# A helical minibinder against a winged helix DNA-binding protein

The starting design, a 67-residue minibinder, lay with its first and third helices against a largely helical surface of the target, a winged helix DNA-binding protein. All structures and effects described here were predicted by computation rather than measured, and real binding may differ.

Target sequence: MLEDAFQAVYTKFKLHFYQKVFHRFATREATLTTVESFCMEGIMAMGEPTIAEFSRMMQISTPNAAYKIGSLVRKGYVEKIQSTTDRREYHLRPTQKYIDYYSISYSYLHTVIERVRERFSPEDVKKLEEMLVIINDELMPELQLPPRKAAPDKPAQPAPSPSAPPEE

Starting binder: GYTYEEIREFNQFAIPMIMENAIKNPDIQKQAREIAEKLKKVKEGDMAELEKIFKELKALFEKLVSQ

Phe10, Phe13 and Met17 from binder helix 1, with Phe54 and Phe61 from helix 3, covered an aromatic strip formed by target Tyr18, Phe22 and Phe25. Around it, binder Asn21 hydrogen-bonded to target Lys14, while binder Glu9 and Glu51 made salt bridges to target Lys68 and Arg28, respectively.

## Trial 1

With methionine in place of Glu9, glutamine in place of Phe13 and tyrosine in place of Phe61, predicted binding was much weaker than for the starting design. No reliable pose emerged. Both phenylalanines had touched target Tyr18, so added polarity may have disturbed that packing, though losing the charge opposite target Lys68 could also have mattered.

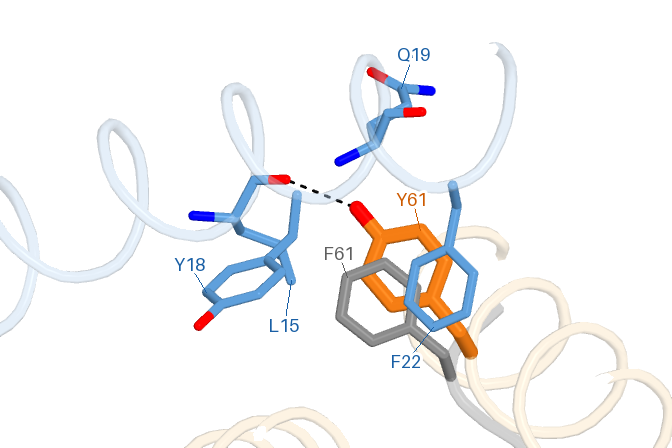
Tyrosine (orange) in place of binder Phe61 (gray), with target Leu15, Tyr18, Gln19 and Phe22 (blue). Only one of the repeated predictions is pictured each time, with dashes for its possible hydrogen bonds; only those that persist from model to model count as bonds in the text.

## Trial 2

Aspartate in place of Glu9, lysine in place of Phe13 and arginine in place of Phe54 were predicted to be strongly deleterious. The binder could not be placed with confidence. Its Phe54 had rested on target Phe22, Phe25 and Ala26, and its Phe13 on target Tyr18, Thr34 and Phe38, mostly nonpolar surfaces probably ill suited to charges.

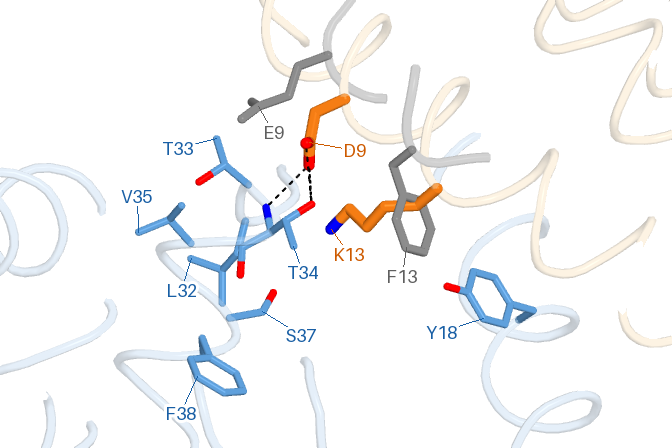
Lysine in place of binder Phe13 and aspartate in place of Glu9, with target Tyr18, Thr34, Val35 and Phe38.

## Trial 3

Arginine in place of Tyr2 and tyrosine in place of Lys58 improved predicted binding, and both were carried forward. In the binder's opening loop, Arg2 still lay against target Phe25 and Arg28, despite the like charge, and hydrogen-bonded to the target backbone at Phe25 instead of Ala30. On helix 3, Tyr58 covered target Phe22 and Ala26 as lysine had. A ring plausibly suits that patch better, but neither change was tested alone.

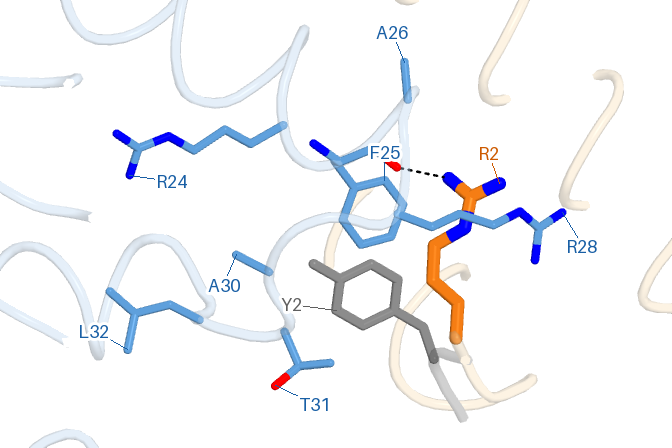
Arginine in place of binder Tyr2, with target Phe25, Arg28 and Ala30.

## Trial 4

With lysine in place of Ile18 and aspartate in place of Asn21, computed binding went down sharply from the running best. The pose was uncertain. On helix 1, Ile18 had grazed target Phe22, and Asn21 had met target Lys14 and Leu15. Charges this close to the hydrophobic strip may have been costly to shield from water.

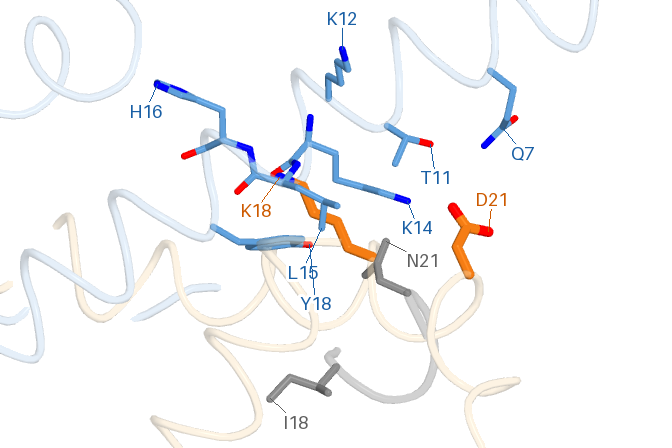
Aspartate in place of binder Asn21 and lysine in place of Ile18, overlaid on the earlier pose beside target Lys14, Leu15 and Tyr18.

## Trial 5

Tryptophan in place of Arg2 and arginine in place of Leu57 had a large negative predicted effect. No dependable complex formed. The tryptophan removed the side chain bonded to the backbone of target Phe25, while Arg57 put a charge on helix 3 where leucine had skimmed target Phe22. Either could have been responsible.

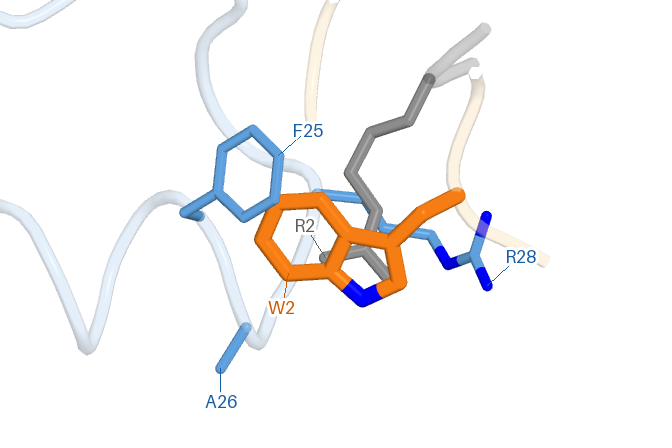
Tryptophan in place of binder Arg2, overlaid on the earlier pose beside target Phe25, Ala26 and Arg28.

## Trial 6

Leucine in place of Ile7 and isoleucine in place of Leu57 reduced predicted binding. Binder position 7 still touched target Phe25, and position 57 sat more firmly against target Phe22. The contacts did not explain the loss.

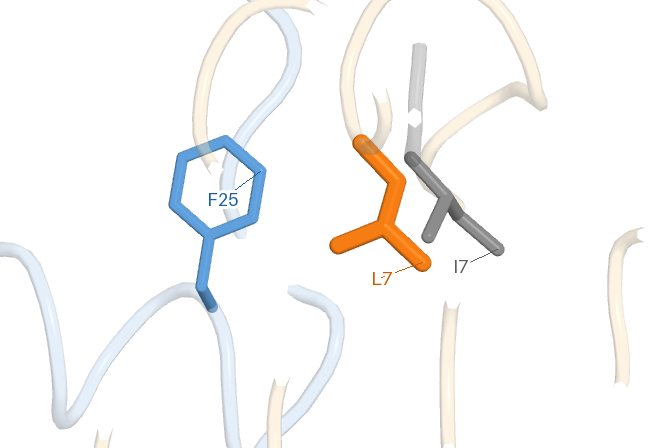
Leucine in place of binder Ile7, with target Phe25.

## Trial 7

Lysine in place of Arg2 and glutamine in place of Glu51 were predicted to be roughly neutral and were not kept. Lys2 hydrogen-bonded to the target backbone at Phe25 and Arg28, whereas Gln51 gave up the salt bridge to that arginine. The gain and loss may have offset each other.

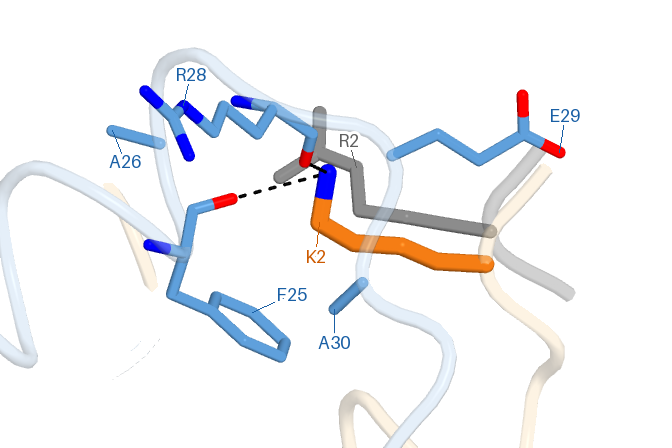
Lysine in place of binder Arg2, with target Phe25 and Arg28.

## Trial 8

With glycine in place of Arg2, isoleucine in place of Glu6 and glutamine in place of Glu51, predicted binding was far weaker. The binder had no convincing pose. Its Glu6 had only brushed target Phe25, Thr31 and Lys75, but the other changes removed its side-chain contacts with target Arg28, perhaps loosening that end of the interface.

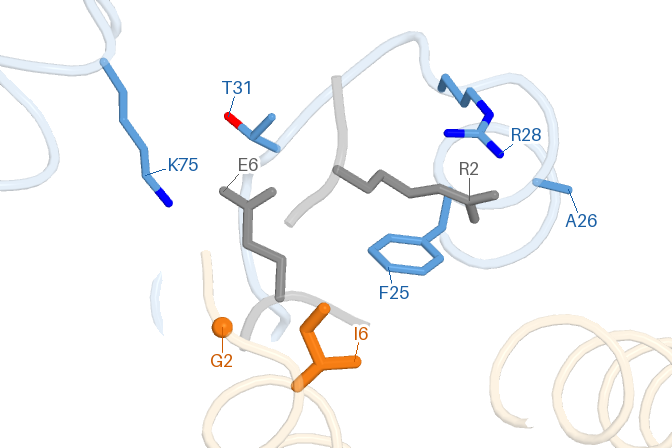
Glycine in place of binder Arg2 and isoleucine in place of Glu6, overlaid on the earlier pose beside target Phe25, Arg28, Thr31 and Lys75.

## Trial 9

Tyrosine in place of Phe54 and glutamine in place of Phe61 greatly reduced predicted binding. Of their target partners, Tyr54 kept only Phe25, and Gln61 kept Phe22 while losing Leu15, Tyr18 and Gln19. Binder Asn21 also lost its bond to target Lys14. Helix 3 appeared to depend on broad nonpolar coverage here.

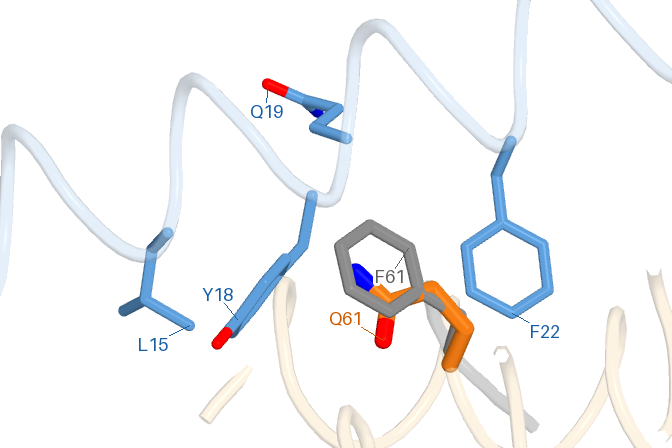
Glutamine in place of binder Phe61, with target Leu15, Tyr18, Gln19 and Phe22.

## Trial 10

With aspartate in place of Glu51 and tyrosine in place of Phe54, computed binding went down. This time Tyr54 retained its packing and added hydrogen bonds to the target backbone at Phe22 and Ala26. However, the shorter Asp51 no longer bridged to target Arg28, and binder Arg2 lost its backbone bond. The new bonds apparently did not compensate.

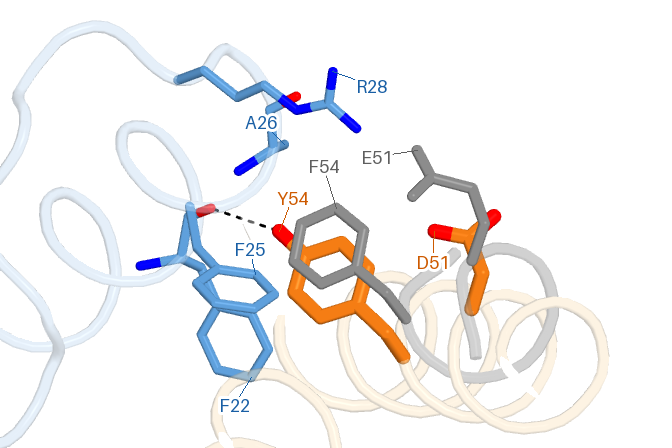
Tyrosine in place of binder Phe54 and aspartate in place of Glu51, with target Phe22, Phe25, Ala26 and Arg28.

## Trial 11

Isoleucine in place of Glu6 and leucine in place of Ala14 were predicted to be severely deleterious. No trustworthy pose remained. Binder Ala14 had sat against target Phe22, possibly with no room for leucine. Ile6 also featured in trial 8, so it remained a suspect too.

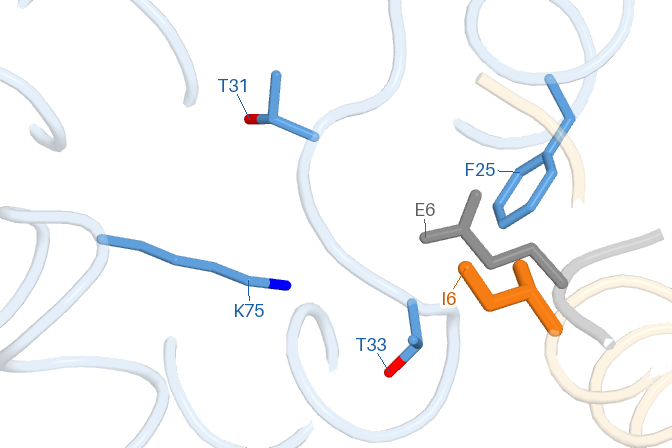
Isoleucine in place of binder Glu6, with target Phe25, Thr31, Thr33 and Lys75.

## Trial 12

For tyrosine in place of Phe13 and leucine in place of Glu51, the predicted effect was negative. Tyr13 kept target Thr34 but traded target Tyr18 for Val35, and binder Ala14 came off target Phe22. Leu51 could not pair with target Arg28, which may have added to the cost.

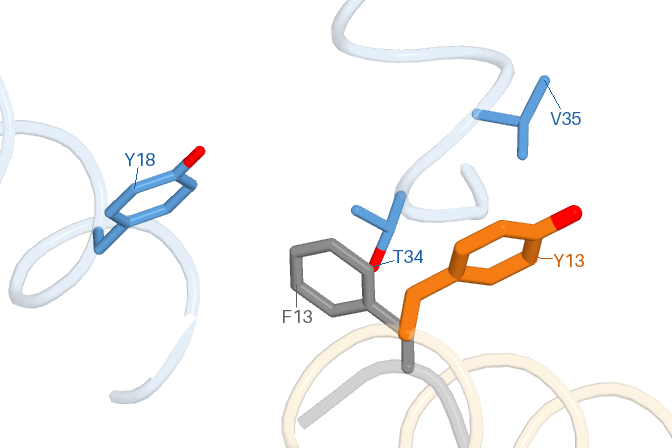
Tyrosine in place of binder Phe13, with target Tyr18, Thr34 and Val35.

## Trial 13

Arginine in place of Glu9 and phenylalanine in place of Leu57 made predicted binding weaker. Glu9 had leaned on target Thr33, but Arg9 found no lasting partner. Phe57 still only grazed target Phe22, so its bulk seemingly bought nothing. A new salt bridge between binder Glu20 and target Lys14 did not rescue the design.

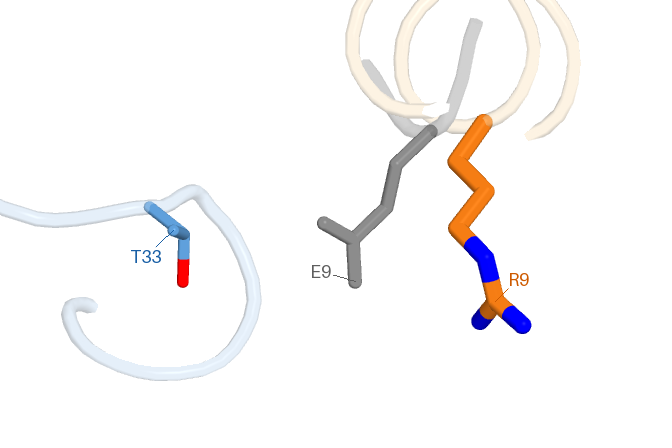
Arginine in place of binder Glu9, with target Thr33.

## Trial 14

Arginine in place of Glu9 and asparagine in place of Phe13 made predicted binding stronger, giving a new running best. Arg9 now hydrogen-bonded to target Tyr67. Where Phe13 had covered target Tyr18 and Thr34, Asn13 bonded to target Thr33 and touched Val35. Binder Phe10 also gained target Leu32 and Thr33. The contrast with trial 13 suggests that arginine's value depended on its companion change, the small amide perhaps letting helix 1 settle against the target loop.

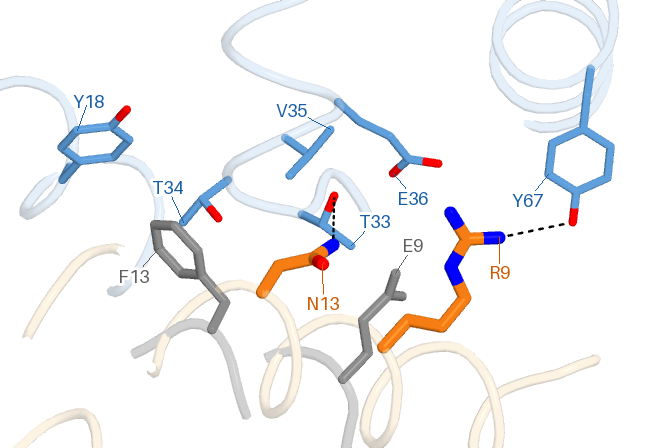
Arginine in place of binder Glu9 and asparagine in place of Phe13, with target Thr33, Thr34, Val35 and Tyr67.

## Trial 15

Valine in place of Ile7 and methionine in place of Gln29 left predicted binding essentially unchanged, and the running best stood. The smaller Val7 still reached target Phe25, while position 29, on binder helix 2, made no consistent target contact in either form.

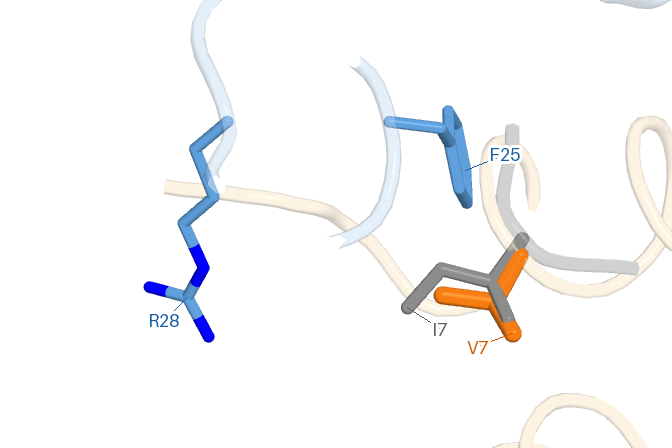
Valine in place of binder Ile7, with target Phe25 and Arg28.

## Trial 16

Aspartate in place of Glu6, valine in place of Ile7 and alanine in place of Met17 were predicted to be beneficial, and all were kept. Asp6 and Val7 preserved contacts with target Thr31 and Phe25, respectively. Ala17 stayed on target Tyr18 and exchanged target Phe22 for Thr34, while binder Ile18 closed onto Phe22. Shorter side chains may have allowed a snugger fit. Given trial 15, valine seemed the least likely contributor.

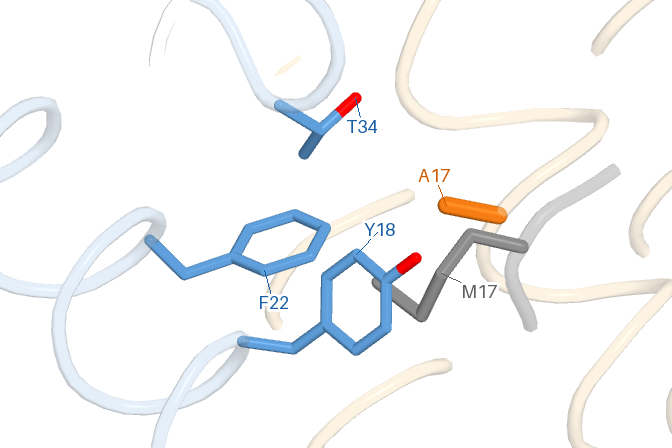
Alanine in place of binder Met17, with target Tyr18, Phe22 and Thr34.

## Trial 17

With glutamate in place of Gly1, valine in place of Glu20 and leucine in place of Tyr58, computed binding went down steeply. Position 1 made no steady contact either way, and Val20 lost light contacts with target Lys14 and Tyr18. Leu58 held target Phe22 but not Ala26, suggesting that the ring's reach mattered. Binder Asn13 also lost its bond to target Thr33.

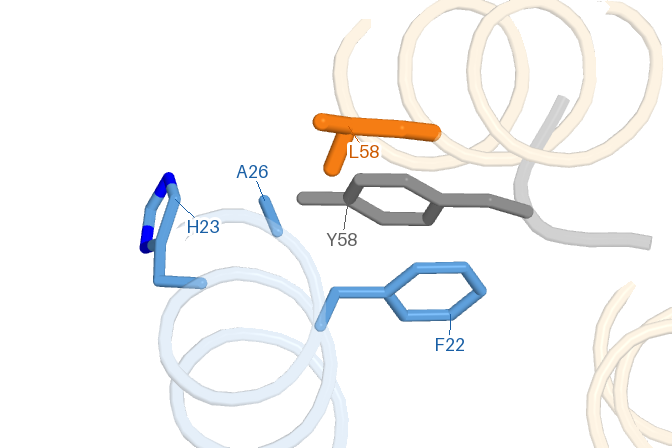
Leucine in place of binder Tyr58, with target Phe22, His23 and Ala26.

## Trial 18

Isoleucine in place of Asn21 and serine in place of Phe61 had a strongly negative predicted effect. Ile21 still touched target Leu15 and Tyr18 but could not bond to target Lys14. Ser61 hydrogen-bonded to target Gln19 and kept Phe22, yet left Leu15 and Tyr18, probably a poor exchange for a buried ring. The binder's bonds to target Tyr67 and Thr33 disappeared as well.

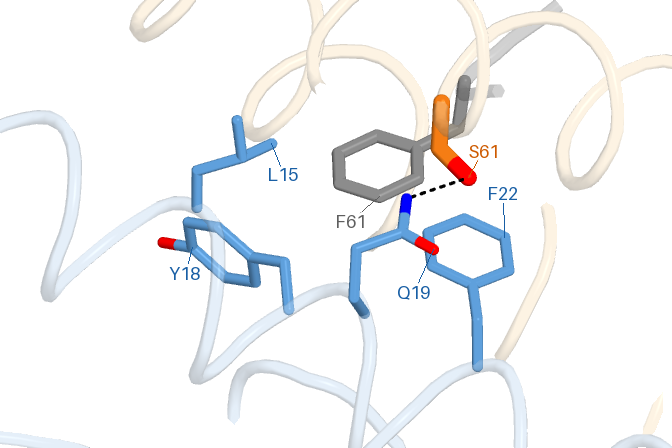
Serine in place of binder Phe61, with target Leu15, Tyr18, Gln19 and Phe22.

## The final design

The overall best came from trial 16 and included the changes from trials 3 and 14. Its predicted binding was far stronger than the starting design's, with a confidently modelled interface.

Final binder: GRTYEDVRRFNQNAIPAIMENAIKNPDIQKQAREIAEKLKKVKEGDMAELEKIFKELYALFEKLVSQ

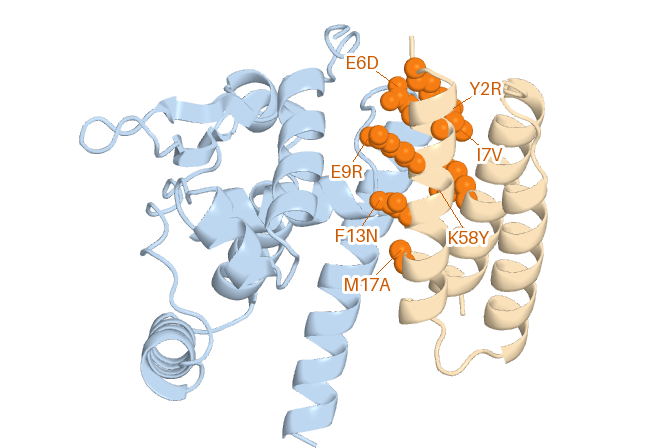
The final complex, with the target pale blue, the binder pale orange and side chains that differ from the start as orange spheres.

## What this target wants from a binder

The predictions favored aromatic coverage of the target strip from Leu15 to Ala26, carried by binder Phe10, Phe54, Tyr58 and Phe61 and supported by aliphatic Val7, Ile18 and Val65. They also favored a compact face on helix 1, with alanine at positions 14 and 17.

At the rim, the favored binder had polar side chains that reached a partner: Arg9 to target Tyr67, Asn13 to target Thr33, Asn21 to target Lys14, and Arg2 to the backbone of target Phe25. Binder Glu51 paired with target Arg28, although glutamine was tolerated alongside binder Lys2.

Because changes always came in groups, lessons about single positions remain inferences. Within that limit, the predictions argued against polar replacements for binder Phe54 or Phe61, leucine at 14 or 58, isoleucine at 6, and new charges at 18 or 57, beside target Phe22.